Q: Let's follow a designed minibinder of 85 residues, step by step, against a DUF3343 domain-containing protein from Bacteria. The structures are computer models and the outcomes are read from those models; nothing here is measured, so real binding is unknown. These are the two chains, each numbered along its own length.

Target: MMEELLAVFPTTHLTLTAERVFKDAGLHQRTIMKPRRISSDCGLAIRLDASQLKKARELVQTADCLPATFYQSASDGWRPILHLEVPVRGDC

Starting binder: SKKRPIKKLIRIVEKIVKKAKNGEPVESLFEEIDFIFEDEEDEDEEFNELLIKLYRIIDLIYEKDKNALDKAENLLDTLYDLLEN

Folding the sequences together gives this model.
């Protein structure tokens, strides 16, 4: 009954790193071509089950696959529901 | 027809194989792939799977994976077969 999510990253390398992290953690996931309506420099996205959002969020933060934006499926496309930014470092 | 996007993809993969054999960087090819993706005919699921394979291969070359060239040559063989059918 849960809807789908897309995890979107700014680069191909971050996307593929996140894919490996999700796969190693046993998430149900699939890499797809990013829908054109979603703004990103990368042409790839990762489809997830909405029930996996909490785990996926923790995984991308732990693996430093950041920044990341999660989108939720809707009848008229994809809507952003969560953005995770790169943590502030102490020696900037 | 699906053959035009496949011919464009073949040219990109041939460039990748040549650059990888010569130790040359391949990062500029991401922009060329974006150009192919802008073609209206590239929304085919089968073609998109080929594009995803290409993104994986370029990332493997960037990481200097030892098998990246073999994977690129295998993709090229697959693409040639698609043109024959």

How does the starting design sit?

A: In the model, its second and third helices do most of the work. On helix 3, Asn48, Leu51 and Ile52 cover the target's Met33, with Ile52 also reaching Thr31 and Ile32, while Tyr55 lies against the target's Thr12 and Leu44. Charged residues frame that patch: binder Glu49 pairs with target Arg30, Arg56 with Glu19, and Glu63 with Arg20, while Asp59 hydrogen-bonds to His13. On helix 2, Phe30 touches Thr12, and the backbone of Phe37 hydrogen-bonds to Arg36.

Q: Step 1 makes four mutations: tyrosine in place of Glu38, histidine in place of Glu49, isoleucine in place of Leu51 and valine in place of Arg56. Where does this variant land relative to the parent, the best design so far?

A: Below it, by prediction, so the parent stays. Glu49 and Arg56 held salt bridges to Arg30 and Glu19, and Leu51 covered Met33; none of the replacements is placed reliably. Valine cannot pair with Glu19, which may contribute, but four changes at once leave the blame shared.

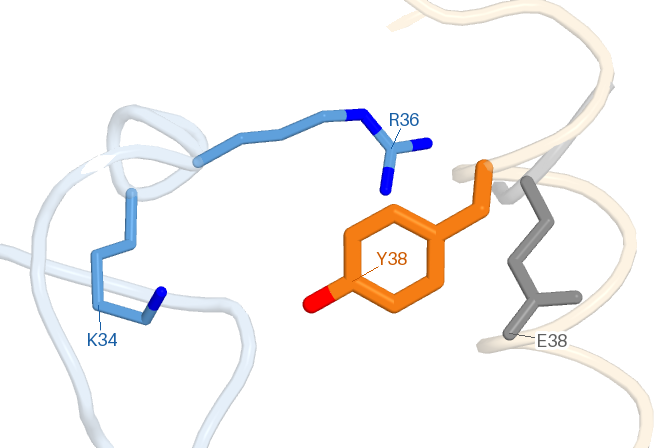
Tyrosine in place of Glu38 (orange, old side chain gray), laid onto the earlier pose beside target Lys34 and Arg36 (blue). Dashes in these pictures mark polar contacts in a single prediction; the text goes by what most predictions agree on, which may be fewer bonds.

Q: Step 2 puts tryptophan in place of Glu49 and glutamate in place of Leu51, both on helix 3. Which direction is binding predicted to move?

A: Sharply downward; the parent stays. The old pair gave a salt bridge to Arg30 and a greasy contact with Met33, and the model cannot settle either new side chain. Tryptophan has no charge for Arg30, and a charged glutamate probably suits Met33 poorly, though the two effects are not separated.

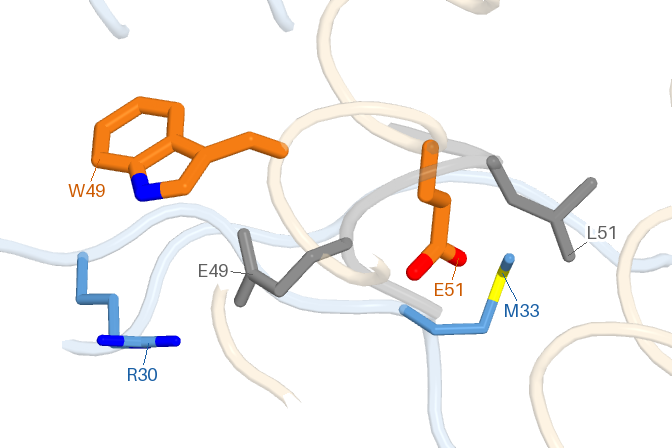
Tryptophan in place of Glu49 and glutamate in place of Leu51, near target Arg30 and Met33.

Q: Step 3 puts aspartate in place of Glu38 on helix 2 and leucine in place of Asp59 on helix 3. Is the pair expected to be affinity-enhancing or affinity-reducing?

A: Expected to be neither; the parent stays. Residue 38 has little contact either way. At 59, leucine gives up the hydrogen bond to His13 but lies against His13 and Leu16. Greasy contact may roughly repay the lost polar one.

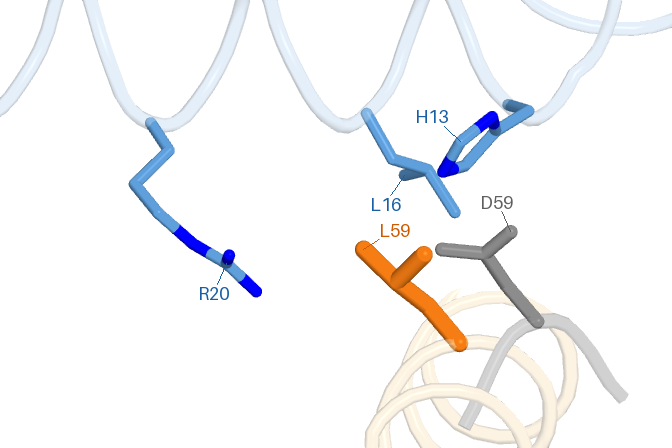
Leucine in place of Asp59, with target His13, Leu16 and Arg20.

Q: Step 4 is a single mutation, tyrosine in place of Ile52, in the middle of helix 3. Where does it land?

A: Below the parent, by prediction, and it is not kept. Isoleucine touches Thr31, Ile32 and Met33; tyrosine finds no dependable position there. The likely problem is a larger, more polar side chain where a compact greasy one fitted.

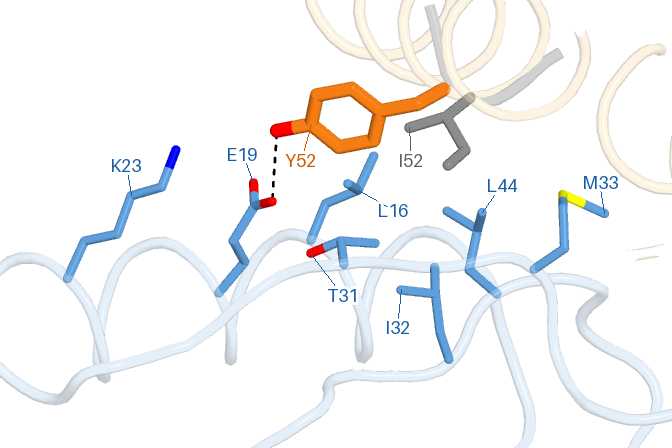
Tyrosine in place of Ile52, among target residues including Thr31, Ile32, Met33 and Leu44.

Q: Step 5 tests valine in place of Arg56 alone. Which way does predicted binding go?

A: Downward, so arginine stays. Arg56 pairs with the target's Glu19, and uncharged valine cannot, which probably explains the loss. It also suggests that this mutation contributed to the result of step 1.

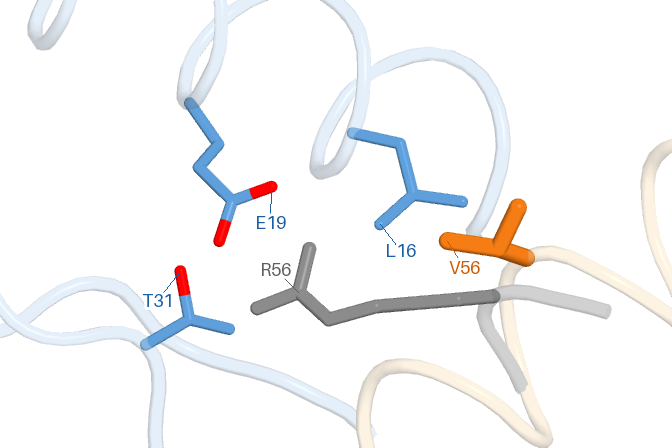
Valine in place of Arg56, near target Leu16, Glu19 and Thr31.

Q: Step 6 puts leucine in place of Tyr55, further along helix 3. Is that expected to be enhancing or reducing?

A: Expected to be enhancing, and leucine is carried forward. Tyrosine touched Thr12 and Leu44; leucine meets Met33, Gly43 and Leu44, an aliphatic side chain on a largely greasy patch. Helix 2 changes too: Ile33 now touches Cys42, and the Asp34 side chain hydrogen-bonds to Cys42's backbone, although it sits near the like-charged Asp41. Phe30 loses Thr12.

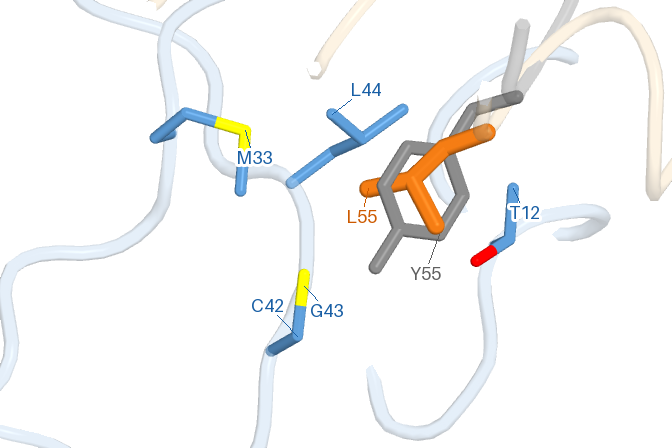
Leucine in place of Tyr55, with target Thr12, Met33, Cys42, Gly43 and Leu44.

Q: Step 7 works on that parent, with tyrosine in place of Phe37 on helix 2. Where does it land?

A: Above the parent, by prediction, so it becomes the new one. Tyrosine keeps phenylalanine's contacts with Met33, Arg36 and Cys42 and its backbone hydrogen bond to Arg36. Its side chain adds a hydrogen bond to the backbone of Lys34, and that extra polar group is the likely benefit. There are costs: Glu38 loses its backbone bond to Arg36, and Arg56 comes near the like-charged Lys23.

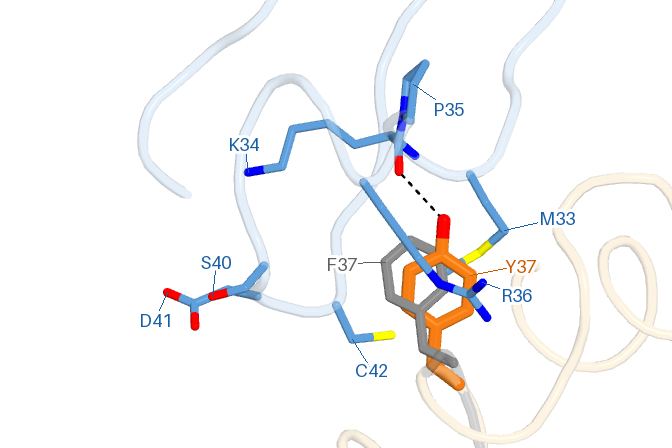
Tyrosine in place of Phe37, with target residues including Met33, Lys34, Arg36 and Cys42.

Q: Step 8 returns to the same position, with leucine in place of Tyr37. Which direction does predicted binding move?

A: Steeply downward; Tyr37 stays. Leucine touches Met33, Gly43 and Leu44 but loses both hydrogen bonds, having no polar group to replace tyrosine's. The whole pose shifts as well: Phe30 gains contacts with Thr12, His13 and Leu16, while Glu49's salt bridge to Arg30 and Asp34's bond to Cys42 disappear.

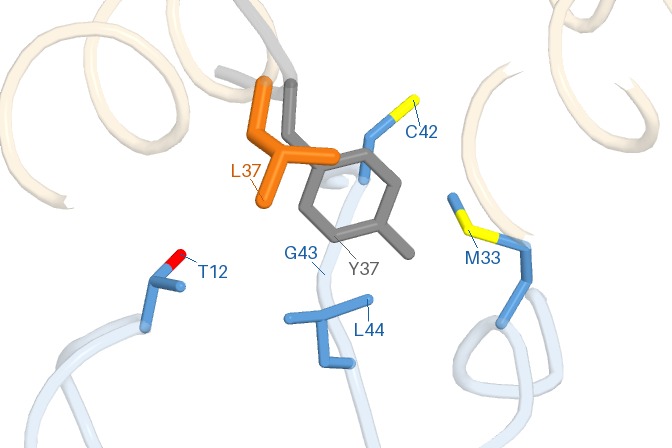
Leucine in place of Tyr37, with the old binder laid onto the new pose, near target Thr12, Met33, Cys42, Gly43 and Leu44.

Q: Step 9 combines tyrosine in place of Asp39, aspartate in place of Glu45, tryptophan in place of Leu55 and glutamine in place of Asp59. Is the set expected to be enhancing or reducing?

A: Expected to be strongly reducing, and it is dropped. Residues 39 and 45 had little or no contact to lose, but Leu55 covered Met33 and Leu44, and Asp59 held His13. None of the newcomers is modelled with confidence. Tryptophan's bulk is a plausible culprit, not an isolated one.

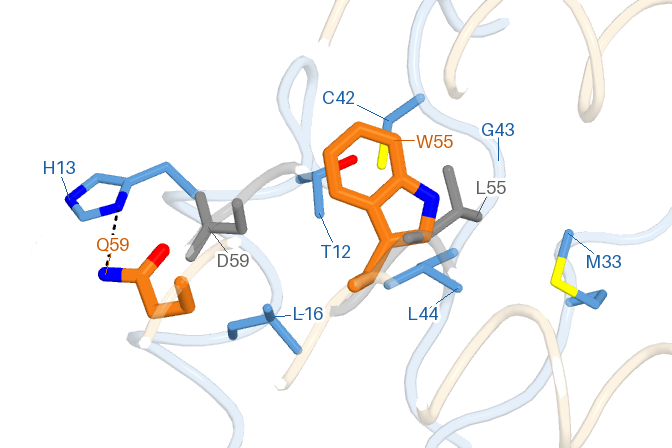
Tryptophan in place of Leu55 and glutamine in place of Asp59, near target residues including His13, Leu16, Met33 and Leu44.

Q: Step 10 puts valine in place of Ile52 on helix 3 and arginine in place of Asp70 on helix 4. Where does this pair land?

A: Above the parent, by prediction; both mutations are carried forward. Valine keeps Ile32, Met33 and Leu44 but lets go of Thr31, and residue 70 touches nothing on the target before or after. The contacts do not explain the gain, nor which mutation earns it.

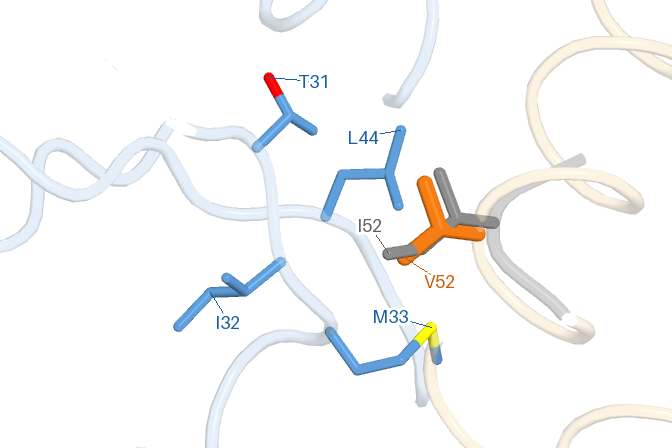
Valine in place of Ile52, with target Thr31, Ile32, Met33 and Leu44.

Q: Step 11 puts glutamate in place of Asp42, in the loop between helices 2 and 3. Which way does binding go?

A: Far downward in the prediction, so Asp42 stays. Yet the contacts look richer: aspartate hardly met Arg36, while glutamate touches Pro35 and its side chain hydrogen-bonds to Arg36's backbone. Nothing in those contacts accounts for the drop.

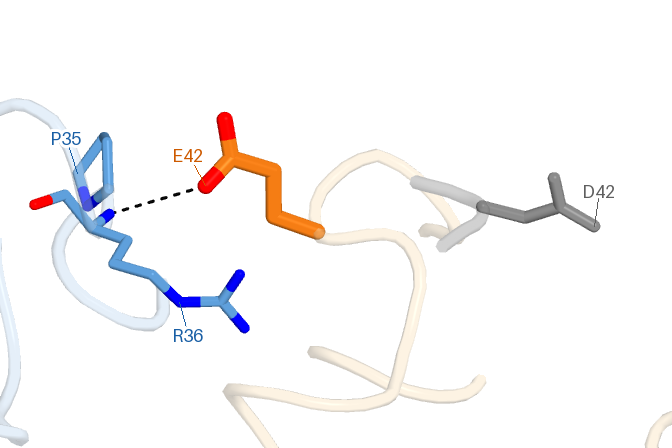
Glutamate in place of Asp42, with the old binder laid onto the new pose, near target Pro35 and Arg36.

Q: Step 12 changes four helix 3 residues: glutamine in place of Asn48, alanine in place of Glu49, phenylalanine in place of Arg56 and tyrosine in place of Asp59. Enhancing or reducing?

A: Expected to be strongly reducing; the parent stays. Asn48 touched Met33, Glu49 and Arg56 paired with Arg30 and Glu19, and Asp59 bonded to His13. No replacement settles into a trustworthy position. Alanine and phenylalanine carry no charge, so two salt bridges cannot be kept, a likely part of the loss.

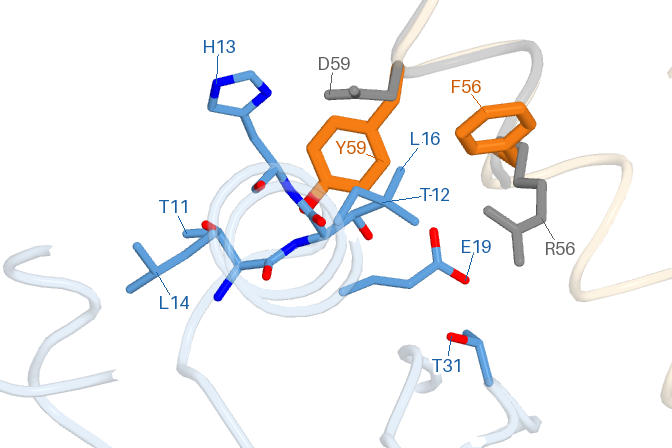
Phenylalanine in place of Arg56 and tyrosine in place of Asp59, laid onto the earlier pose near target residues including His13, Leu16 and Glu19.

Q: Step 13 puts isoleucine in place of Val17 on helix 1. Where does it land?

A: On par with the parent, by prediction, and it is not adopted. Neither side chain reaches the target, and the two are similar in size and greasiness, so little change is unsurprising.

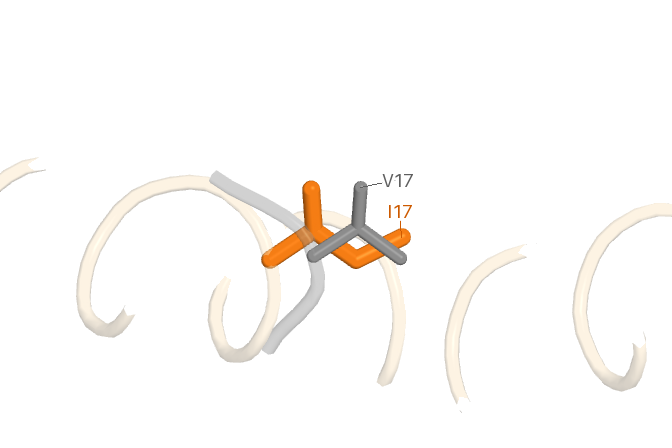
Isoleucine in place of Val17, with no target residue close enough to be drawn.

Q: Step 14 combines glutamine in place of Glu38, glutamate in place of Asp42, methionine in place of Glu63 and lysine in place of Thr78. Which direction does predicted binding move?

A: Upward, and all four are carried forward. Gln38's side chain hydrogen-bonds to the backbone of Ser40, and Glu42's to the backbone of Arg36. Met63 still lies against His13, residue 78 stays clear of the target, and Ile33 loses Cys42. The new hydrogen bonds may help, but Glu42 did badly alone in step 11, so its value seems to depend on its companions.

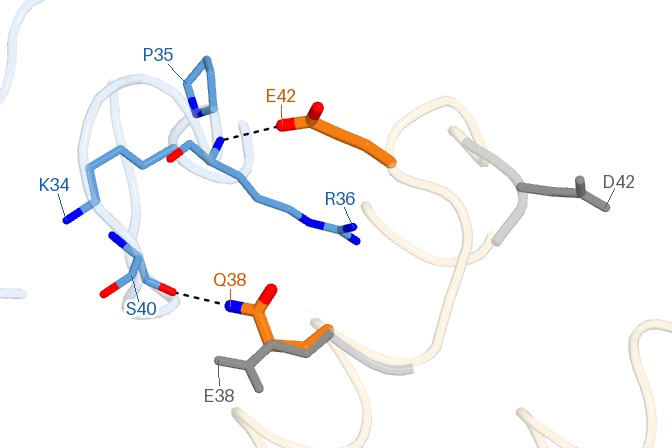
Glutamine in place of Glu38 and glutamate in place of Asp42, with the old binder laid onto the new pose, near target Lys34, Pro35, Arg36 and Ser40.

Q: Step 15 puts isoleucine in place of Leu29 on helix 2. Enhancing or reducing?

A: Expected to be neither, so leucine stays. The position has no lasting contact with the target, and the swap trades one greasy side chain for another of equal size.

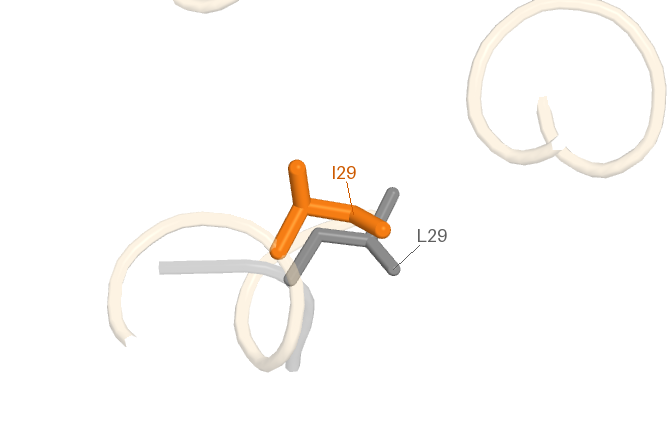
Isoleucine in place of Leu29, with no target residue close enough to be drawn.

Q: Step 16 puts arginine in place of Glu40, lysine in place of Glu41 and histidine in place of Glu42, all in the loop, plus valine in place of Leu55. Where does it land?

A: Far below the parent, by prediction, and it is rejected. Residue 40 keeps its backbone bond to Arg36, but His42 loses Glu42's contacts there, and Val55 keeps only Leu44, giving up Met33 and Gly43. Adding positive charge near Arg36 is probably unfavorable, and valine is smaller than leucine; the shares are unresolved. Glu43's new salt bridge to Arg36 does not rescue the design.

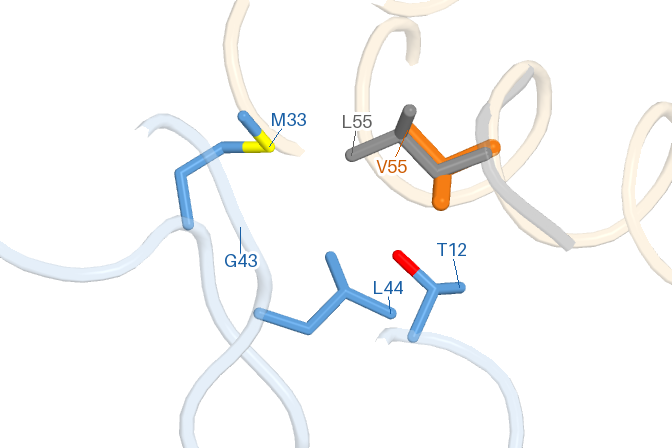
Valine in place of Leu55, with target Thr12, Met33, Gly43 and Leu44.

Q: Step 17 puts aspartate in place of Glu43 in the loop and glutamine in place of Tyr80 on helix 4. Which way does binding go?

A: Nowhere, by prediction; it stays flat and the parent is kept. Neither position holds the target before or after, which fits the result.

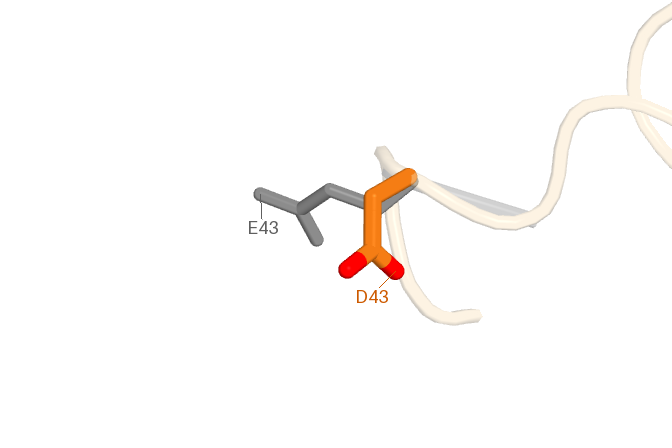
Aspartate in place of Glu43, with no target residue close enough to be drawn.

Q: Step 18 puts isoleucine in place of Asn48 on helix 3. Enhancing or reducing?

A: Expected to be strongly reducing, so asparagine stays. Asn48 touches Met33, and isoleucine has no firm placement. Losing a polar side chain may matter, though the contacts show no hydrogen bond that would prove it.

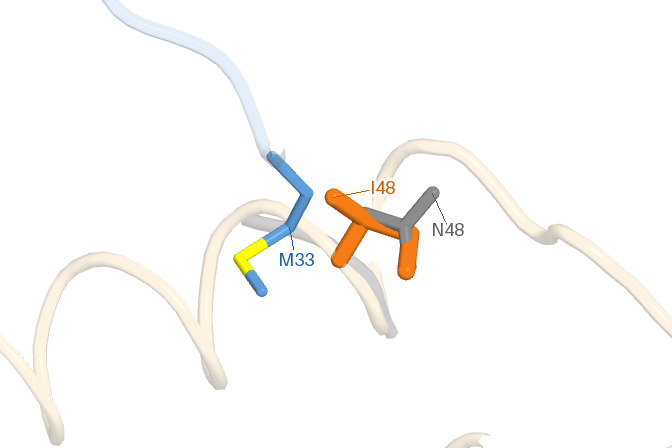
Isoleucine in place of Asn48, laid onto the earlier pose near target Met33.

Q: Which design finishes best?

A: The one from step 14, predicted to be far better than the start. It carries Tyr37, Gln38, Glu42, Val52, Leu55, Met63, Arg70 and Lys78.

Final binder: SKKRPIKKLIRIVEKIVKKAKNGEPVESLFEEIDFIYQDEEEEDEEFNELLVKLLRIIDLIYMKDKNALRKAENLLDKLYDLLEN

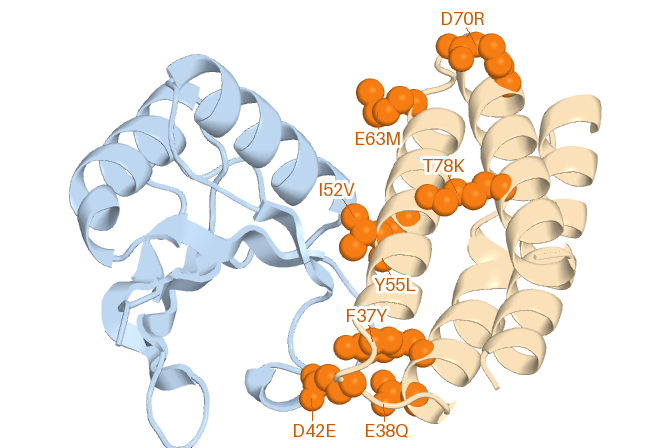
The whole final complex, target pale blue and binder pale orange, with side chains that differ from the start shown as orange spheres.

Q: So what does this target want from a binder?

A: The predictions favor a compact greasy center on helix 3, facing Met33 and Leu44. Leucine is the best choice seen at 55: it beats tyrosine, while tryptophan and valine appear only in losing combinations. At 52, isoleucine and valine both serve and tyrosine does not. Keep Leu51 too, though its replacements were never tested alone.

Around that center, match charges. Arg56 facing Glu19 is well supported, since valine alone loses. Glu49 facing Arg30 is a sensible partner, but the evidence comes only from combinations. Keep Asn48, as isoleucine there is costly. Position 59 is more forgiving: aspartate bonds to His13, and leucine held level alongside another change.

On helix 2, position 37 wants an aromatic ring with a polar group: tyrosine beats phenylalanine, and leucine falls far behind. Gln38, Glu42 and Met63 are favored as a set, not individually, and Glu42 needs particular caution. Avoid piling positive charge into the loop near Arg36. Swaps at positions away from the target, such as 17 and 29, changed little. All of this is what the models favor, and only experiments could show whether it holds.